# Fitting a nanobody to a bacterial TIGR00266 family protein

The surface this nanobody covers on its target, a bacterial TIGR00266 family protein, centres on a patch of phenylalanines. Around it lie a short helix, a glycine-rich loop and strands carrying lysine and arginine. Every structure and binding effect described here is a computed prediction, with no measurement behind it.

Target sequence: MQIELEGNPDFGEARVQLESGEGIRAASGAMNWMQGPISLKARLLGGLGTSLARRVLGGTSLFITEFSADGDSRLALGHAMAGTLVRTTVTSEGLLIAGGAFTACTQGVRLKTRFGGFKAFFSGKGAFFIEAAGEGEVLFGAYGALVEKELDGDLVVDNGHVVAWEHTLDWKLGTAGGLKTTLFSGEGLVMRFSGRGRIWLQTRHLAGTAGWITPFLRG

Starting nanobody: QLQLVETGGGLVKPGGSLRLSCVVSGFTLRVLSDAWVRQAPGKELEWVSDIDYRRDEIYYADSVKGRFTISTDNAKNTLYLQMSSLKPEDTAVYYCARAVEIEEGYNIYWGQGTQVTVSS

The predicted pose of the binder on its target:
């Protein structure tokens, strides 16, 4: 299986070449096009919760499509937002990815939904994370430009700008302080990271863009 | 089988105090977080407070900070919300919630709610 990234940094797309017996897993809606004998299987990752949890409508779950090749095939995968698509290797210890940023992973990667906290859950800014661990590669997308940092110390990030981080980083939820929300920051929720590890950030986020646009929309 | 039952709601005058309890029964799972959430008449659910056990942190909504205190009694598997300086705006159905880890993710369990009415 060969994975090539095209269109980066502004409009990243993964082109996947598959042979018979090979497969890849992707977030629902990540497929742009496919060619050749590919079988698809839908899978739900995570729990549904109680009846009240269904009323709250927060993603405790991720829909995954499993693509399996029955012969030489090609598959194009992309993130919903315009921006950089990242390809990186995962280890047994893992990588945490914002639920909306996850795009795809190879078969050796294990996925688990991780609770982001009740405050984040009710804010609507990505109620969960994806833990990707094991042996293989993971693809995730940024909205806008991607900022990769090697952290050794502390970092405060607006929650909507977090794309992914290595498991070695500790994090806590907080607020940005006394200033009220603006068009781009939304609810003022931040993540406070500490430790040593890589972190990936995005220069835009959908809730901020939507908040800026909404006053111009007519009902 | 995990069940959460809220008690301690009722009618209280503005400026008064009230203590809500949430008794959790059923299987013991790896607990990630406990929370209080409320719904005022005709409004959406509003997060009030939570305890994040993985990070050993307590969080409050700005609207209740300094007036409400969340706490637990782990020996009794009970979550509390101490409310003071109550305002008419605090009138709502209050729910407790517990997030627990499962094999491939997490689940959130909710109580049935208890009514709090702040009125003259």
């Amino acid at each position: 299986m060969q994975i090539e990234l095209e269109g980066n940094p502004d409009f990243g797309e993964a082109r996947v070449q598959l042979e018979s017996g090979e497969g890849i897993r992707a977030a629902s809606g990540a497929m742009n096009w496919m060619q050749g004998p590919i079988s698809l299987k839908a899978r739900l990752l995570g729990g549904l919760g109680t009846s009240l949890a269904r009323r709250v409508l927060g993603g405790t779950s991720l829909f995954i499509t499993e693509f399996s090749a029955d012969g030489d095939s090609r598959l194009a995968l992309g993130h919903a937002m315009a921006g950089t698509l990242v390809r990186t290797t995962v280890t047994s210890e893992g990588l945490l990815i914002a639920g909306g940023a996850f795009t795809a992973c190879t078969q050796g990667v294990r996925l688990k939904t991780r609770f982001g906290g009740f405050k984040a859950f009710f804010s609507g800014k990505g109620a969960f994370f994806i833990e990707a661990a094991g042996e293989g590669e993971v693809l995730f997308g940024a909205y806008g430009a991607l900022v990769e940092k090697e952290l050794d110390g502390d970092l405060v990030v607006d929650n909507g700008h977090v794309v992914a981080w290595e498991h070695t980083l500790d994090w806590k939820l907080g607020t940005a302080g006394g200033l009220k929300t603006t068009l781009f920051s939304g609810e003022g929720l931040v993540m406070r990271f500490s430790g040593r590890g890589r972190i990936w950030l995005q220069t835009r986020h959908l809730a901020g863009t939507a908040g800026w646009i909404t006053p111009f929309l007519r009902g | 089988q995990l069940q959460l039952v809220e008690t301690g709601g009722g009618l209280v005058k503005p400026g008064g105090s009230l203590r809500l309890s949430c008794v959790v029964s059923g299987f013991t799972l790896r607990v990630l977080s406990d929370a209080w959430v409320r719904q005022a008449p005709g409004k959406e659910l509003e997060w009030v407070s939570d305890i994040d056990y993985r990070r050993d942190e307590i969080y409050y909504a700005d609207s209740v900070k300094g007036r409400f205190t969340i706490s637990t009694d782990n020996a009794k598997n009970t979550l509390y919300l101490q409310m003071s300086s109550l305002k008419p705006e605090d009138t709502a159905v209050y729910y407790c919630a517990r997030a627990v880890e499962i094999e491939e993710g997490y689940n959130i369990y909710w109580g049935q709610g208890t009514q709090v009415t702040v009125s003259s």

Numbering runs sequentially along each chain, without an antibody scheme. All edits are to the binder, and each variant is compared with its parent, the best design so far.

## The phenylalanine patch and CDR3

The first variant changes tyrosine 59 to arginine, alanine 99 to phenylalanine and glutamate 103 to methionine. It ranks far worse than the starting design, and no reliable complex emerges. In the parent, binder Ala99 sits against target Phe115 and Phe118, where a large ring may not fit. Binder Tyr59 also hydrogen-bonds to the backbone of target Leu173, so crowding is only one possible cause.

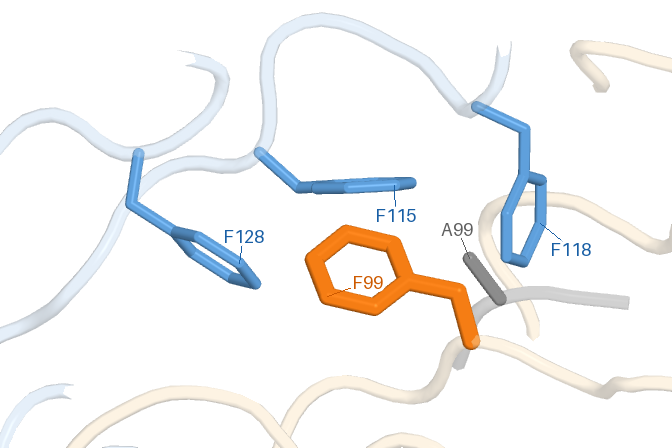
Alanine 99 to phenylalanine, with the old side chain gray, the new one orange, and target Phe115, Phe118 and Phe128 blue. The close-ups each come from a single predicted structure, whose polar contacts are dashed; only those that persist from model to model count as bonds in the text.

Changing serine 33 to glycine and tyrosine 106 to proline is predicted to be very harmful. The parent's Ser33 touches target Phe115 and Phe118, while its Tyr106 lies across target Thr60, Thr113, Arg114, Phe115 and Phe128. The variant cannot be placed with confidence; both edits remove side-chain surface and could reshape their loops.

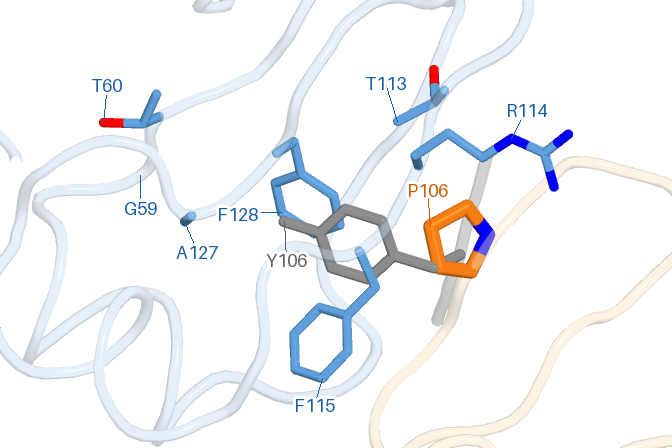
Tyrosine 106 to proline, beside target Thr113, Arg114, Phe115 and Phe128.

With glutamate 57 to glutamine, glutamate 101 to glutamine and isoleucine 108 to aspartate, the nanobody is expected to be a much weaker binder. Its position is uncertain, but the parent suggests why. The glutamates form salt bridges to target Lys172, Lys112 and Arg114, and binder Ile108 nestles among target Phe115, Phe118 and Phe121, probably a costly place for a charge.

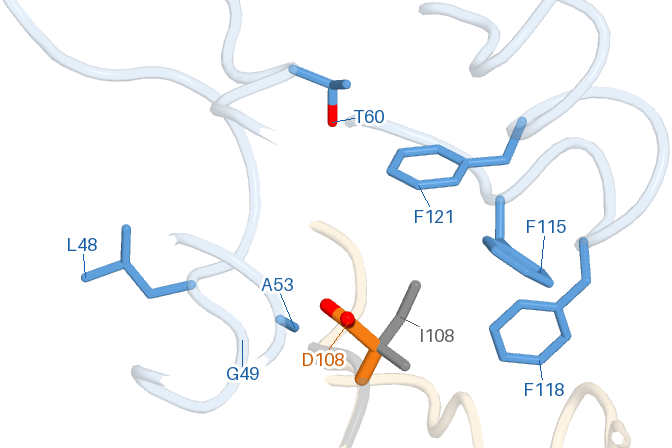
Isoleucine 108 to aspartate, among target Phe115, Phe118 and Phe121.

Next come arginine 98 to tryptophan, tyrosine 106 to serine and isoleucine 108 to valine, which together rank worse. Binder Arg98 only grazes target Phe118 in the parent. Shrinking the other side chains may loosen packing around target Phe115, though there is no dependable structure to check.

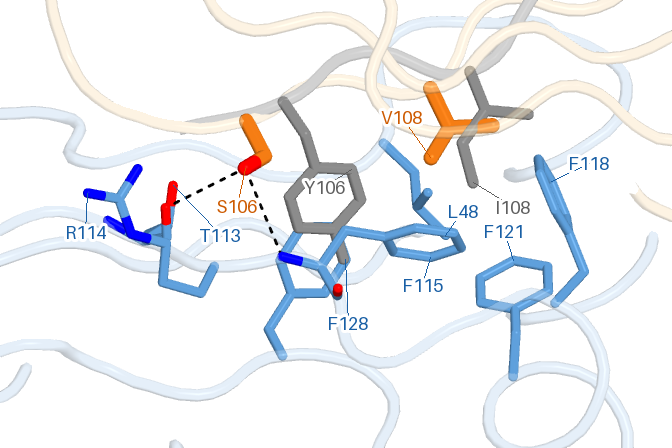
Tyrosine 106 to serine and isoleucine 108 to valine, near target Phe115, Phe118 and Phe128.

A variant combining leucine 32 to valine, arginine 54 to serine and tyrosine 106 to arginine is predicted to be harmful. Its binding mode is unresolved. The serine removes a positive charge near target Arg114, but the new arginine could put one back beside that same residue.

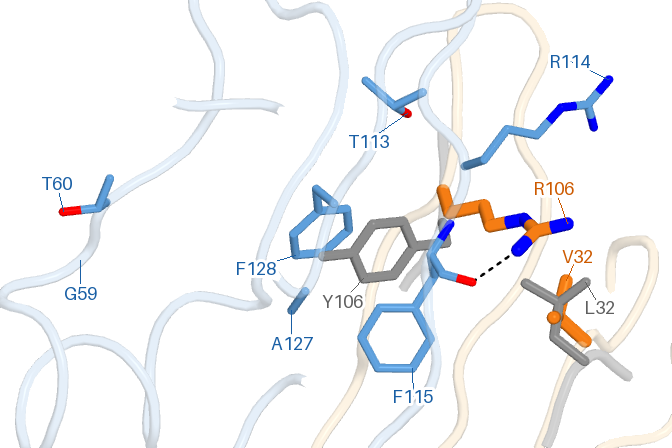
Tyrosine 106 to arginine and leucine 32 to valine, with target Arg114, Phe115 and Phe128.

## CDR2 and the charged strands

Editing aspartate 34 to histidine and arginine 54 to lysine gives a variant that ranks better and becomes the parent. The contacts explain little. Binder residue 34 still just brushes target Phe118, and Lys54 keeps a like charge near target Arg114. Elsewhere, binder Leu32 gains packing against target Phe115.

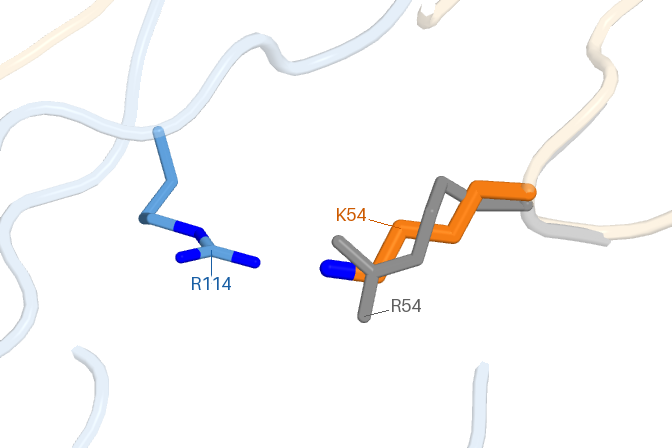
Arginine 54 to lysine, next to target Arg114.

On this parent, lysine 54 to arginine, isoleucine 102 to aspartate and asparagine 107 to arginine are predicted to be harmless but bring no gain, so they are not kept. Binder Arg54 hydrogen-bonds to the backbone of target Phe115. Possibly offsetting that, binder residues 107 and 59 lose their hydrogen bonds to target Leu48 and Leu173, respectively.

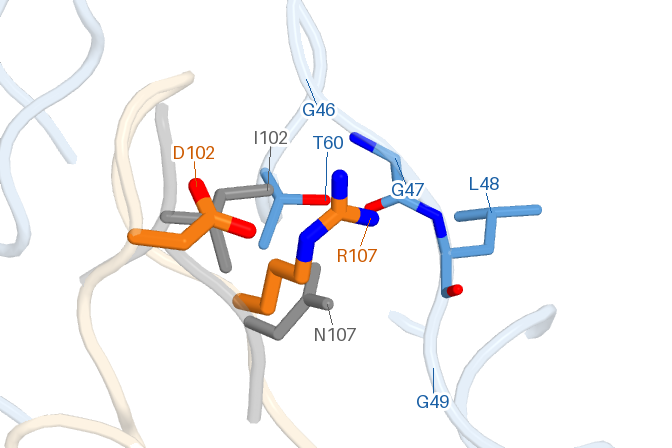
Asparagine 107 to arginine and isoleucine 102 to aspartate, along target Gly46, Gly47 and Leu48.

The combination of glutamate 57 to tyrosine, tyrosine 59 to methionine and glutamate 101 to glutamine ranks worse. Binder Tyr57 takes over the hydrogen bond to target Leu173, and Met59 reaches target Lys119, Thr175 and Leu189. However, the salt bridges to target Lys172, Lys112 and Arg114 disappear, and the added packing apparently fails to compensate.

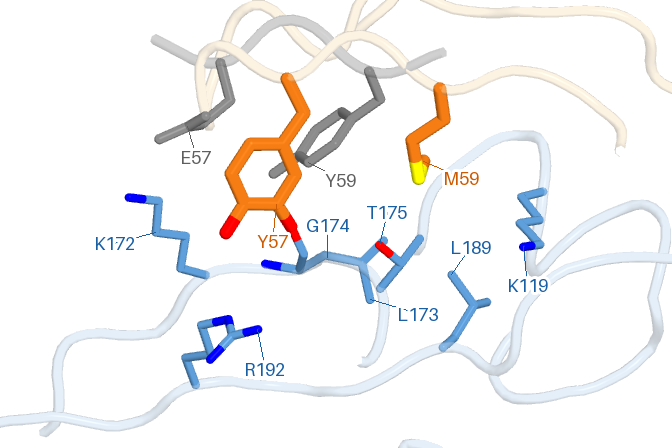
Tyrosine 59 to methionine and glutamate 57 to tyrosine, with target Lys119, Lys172 and Leu173.

A variant with serine 33 to alanine, tyrosine 106 to aspartate and asparagine 107 to arginine ranks about the same, leaving the parent in place. Binder Asp106 gives up the ring's contacts with target Thr60 and Phe128, but forms a salt bridge with target Arg114 and hydrogen bonds to Thr113 and Phe115. Polar contacts seem able to stand in for aromatic packing here.

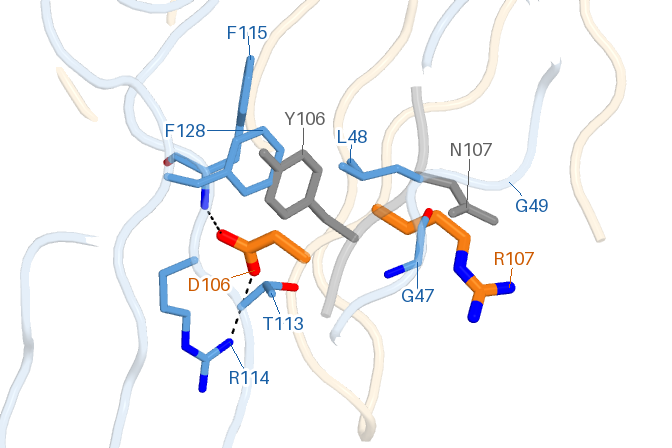
Tyrosine 106 to aspartate and asparagine 107 to arginine, near target Gly47, Thr113 and Arg114.

## The glycine-rich loop and the rim

Taking arginine 55 to glycine and asparagine 107 to glycine is expected to give a weaker binder. In the parent, binder Arg55 rests on target Trp171 and Lys172, and Asn107 engages target Gly47 and Leu48. Neither glycine holds a lasting contact, and extra loop flexibility may add to the cost.

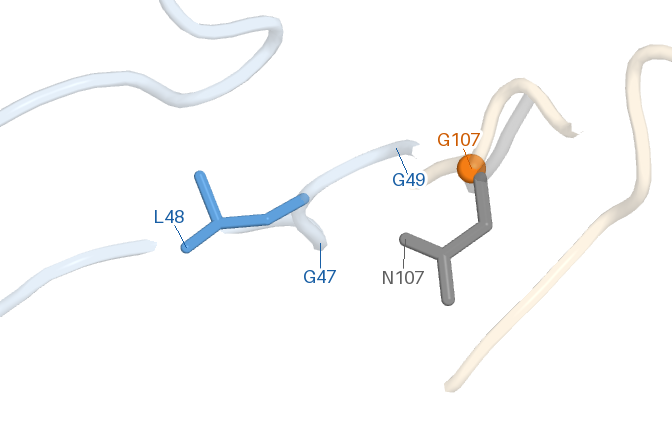
Asparagine 107 to glycine, opposite target Gly47, Leu48 and Gly49.

Together, lysine 54 to tryptophan, glycine 105 to tyrosine and tyrosine 109 to leucine are predicted to be harmful. The new rings do find partners: binder Trp54 meets target Arg114, Phe129 and Trp171, and Tyr105 covers target Gly46 and Gly47. Those gains may be outweighed as binder residue 109 leaves target Thr50 and binder Glu101 loses its salt bridge to target Arg114.

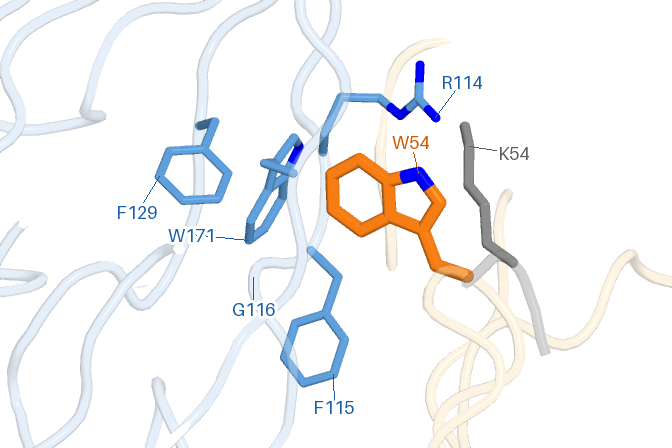
Lysine 54 to tryptophan, with target Arg114, Phe129 and Trp171.

Another variant carries serine 33 to alanine, lysine 54 to arginine and asparagine 107 to glutamine, and it ranks worse. Binder Arg54 bonds to the backbone of target Phe115, but Gln107 touches target Leu48 without asparagine's hydrogen bond. Binder Glu57 also loses packing on target Lys172, and Glu101 its bridge to target Arg114, so the cost may be spread out.

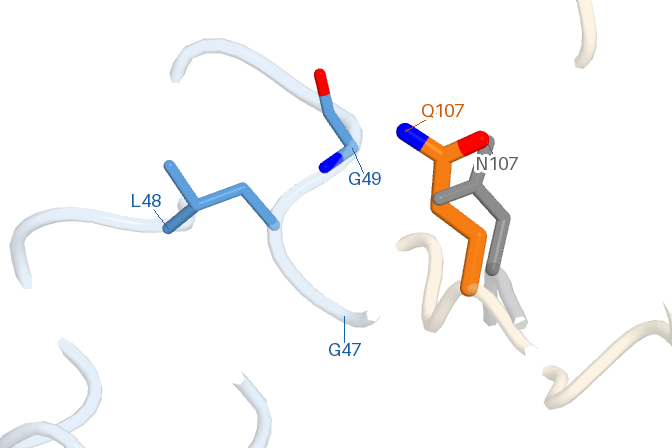
Asparagine 107 to glutamine, by target Gly47, Leu48 and Gly49.

## Around target Phe118 and Lys112

Alanine 35 to proline with glutamate 101 to arginine ranks far worse. No trustworthy complex is modelled, and either edit could be responsible. Proline may distort the binder where Ala35 meets target Phe118, while arginine would turn attraction to target Lys112 and Arg114 into repulsion.

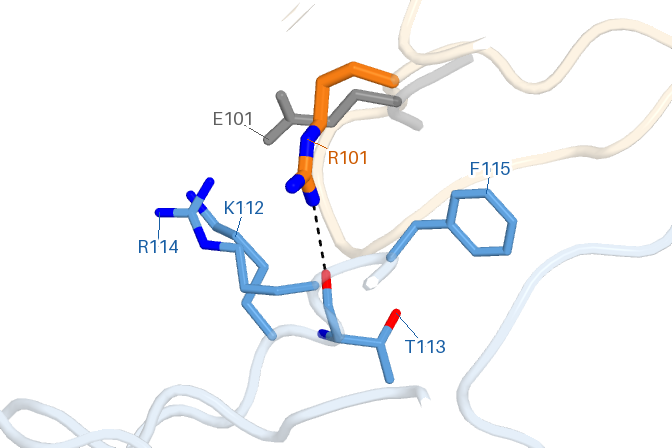
Glutamate 101 to arginine, facing target Lys112 and Arg114.

The variant with alanine 35 to aspartate, tyrosine 59 to tryptophan and tyrosine 106 to phenylalanine is expected to be a far weaker binder. Its placement is unclear. A carboxylate against the ring of target Phe118 is a plausible cause, although the aromatic edits also alter residues that touch the target.

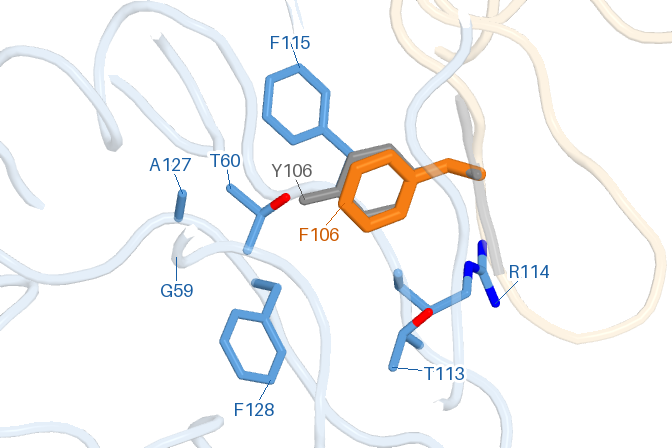
Tyrosine 106 to phenylalanine, amid target Thr60, Arg114, Phe115 and Phe128.

Changing arginine 55 to valine, glutamate 104 to serine and tyrosine 109 to phenylalanine is predicted to be harmful. Binder Val55 keeps target Lys172 but no longer reaches Trp171. Binder Ser104 gains hydrogen bonding to target Gly46 while losing the salt bridge to target Arg43, and binder Phe109 only skims target Thr50. Several losses probably add up.

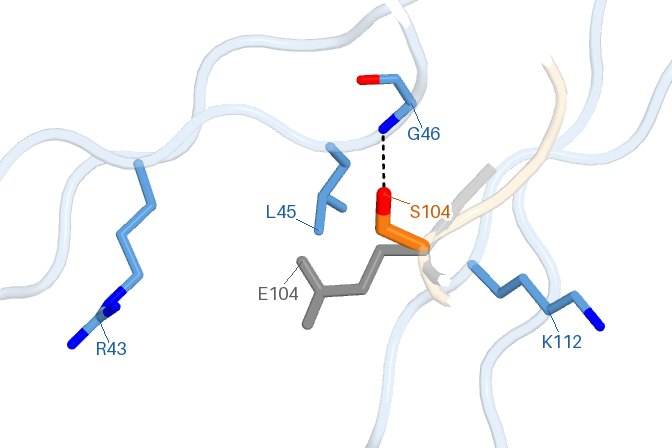
Glutamate 104 to serine, near target Arg43, Leu45 and Gly46.

Pairing aspartate 50 to valine with asparagine 107 to phenylalanine produces a variant that ranks much worse. The parent's Asp50 lies against target Phe118, and its Asn107 bonds to the backbone of target Leu48. Without a credible model of the new complex, the size of the drop is unexplained.

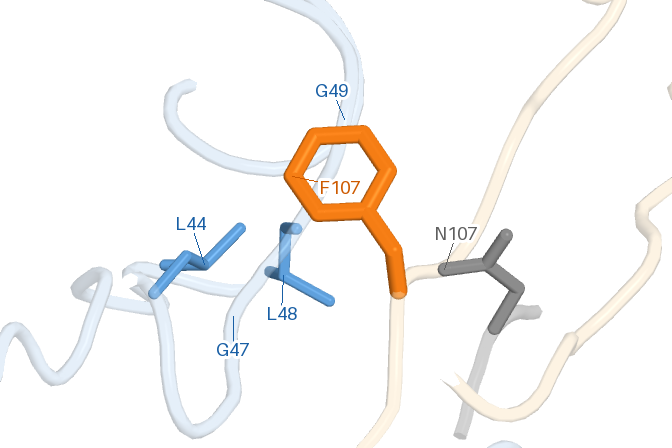
Asparagine 107 to phenylalanine, alongside target Gly47, Leu48 and Gly49.

## The target's Trp171 strand and Gly47 loop

A variant with lysine 54 to arginine, arginine 55 to tryptophan and asparagine 107 to arginine is expected to be a stronger binder, and it becomes the parent. Binder Trp55 preserves the hydrogen bond to the backbone of target Trp171 and extends its packing to Leu173. Binder Arg54 bonds to and leans on target Phe115, while Arg107 makes little contact. Both arginine edits appeared together earlier without a gain, which points toward the broad tryptophan ring without isolating it.

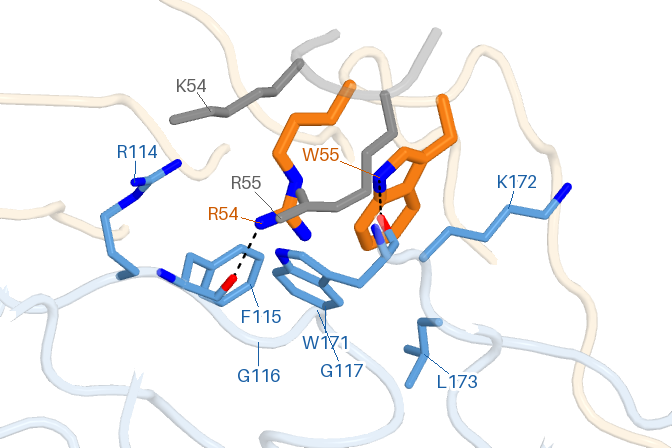
Arginine 55 to tryptophan and lysine 54 to arginine, with target Phe115, Trp171, Lys172 and Leu173.

From there, histidine 34 to aspartate, isoleucine 102 to aspartate and arginine 107 to lysine are predicted to be helpful and are kept. These positions hardly touch the target before or after, so the effect may be indirect. Binder Glu101 gains packing on target Lys112, and the backbone of binder Tyr106 gains a hydrogen bond to target Thr113.

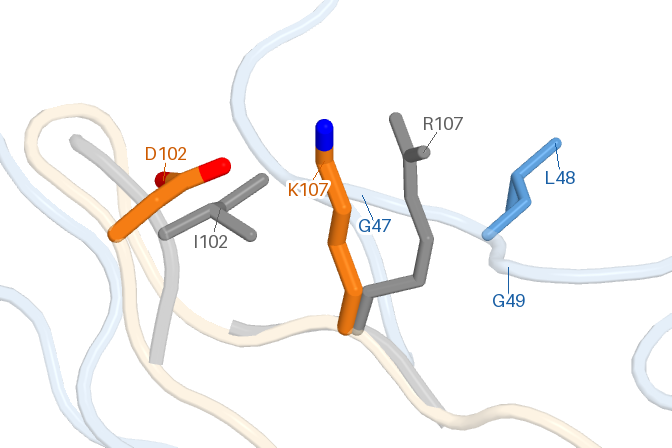
Arginine 107 to lysine and isoleucine 102 to aspartate, with target Gly47, Leu48 and Gly49.

## The whole interface

That last variant is the best overall, ranking far better than the start with a confidently predicted interface. Positions 34 and 54 have reverted, leaving arginine 55 to tryptophan, isoleucine 102 to aspartate and asparagine 107 to lysine.

Final nanobody: QLQLVETGGGLVKPGGSLRLSCVVSGFTLRVLSDAWVRQAPGKELEWVSDIDYRWDEIYYADSVKGRFTISTDNAKNTLYLQMSSLKPEDTAVYYCARAVEDEEGYKIYWGQGTQVTVSS

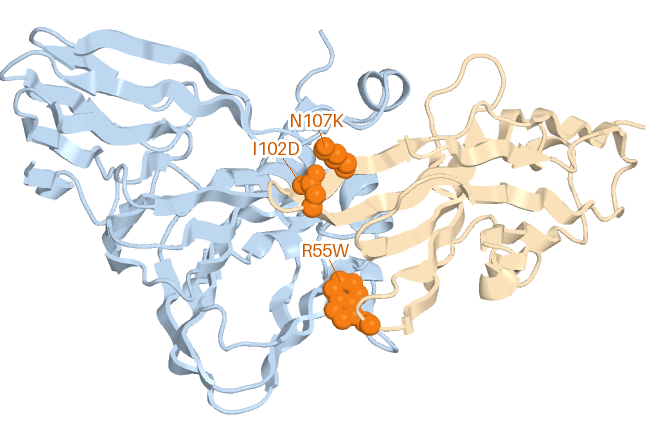
The final complex, with the target pale blue, the binder pale orange and side chains that differ from the start as orange spheres.

The predictions favor a close hydrophobic fit over the target's phenylalanines. Small binder residues Ala35 and Ala99, together with Ile108, cover target Phe115, Phe118 and Phe121, while binder framework residues Val37, Leu45, Trp47 and Trp110 surround target Phe122.

Around that core, they favor binder glutamates at 57 and 101 facing target lysines, tryptophan at 55 along the target's Trp171 strand, and Arg54 and Tyr59 hydrogen-bonding to the target backbone. Binder position 106 suits tyrosine, with aspartate tolerated in one combination, and 107 accepts lysine or arginine.

They disfavor charge or bulk in the core, neutralizing or reversing binder Glu101, and new glycines or prolines at contact positions. Because every variant combines edits, these preferences are inferences from the overall pattern.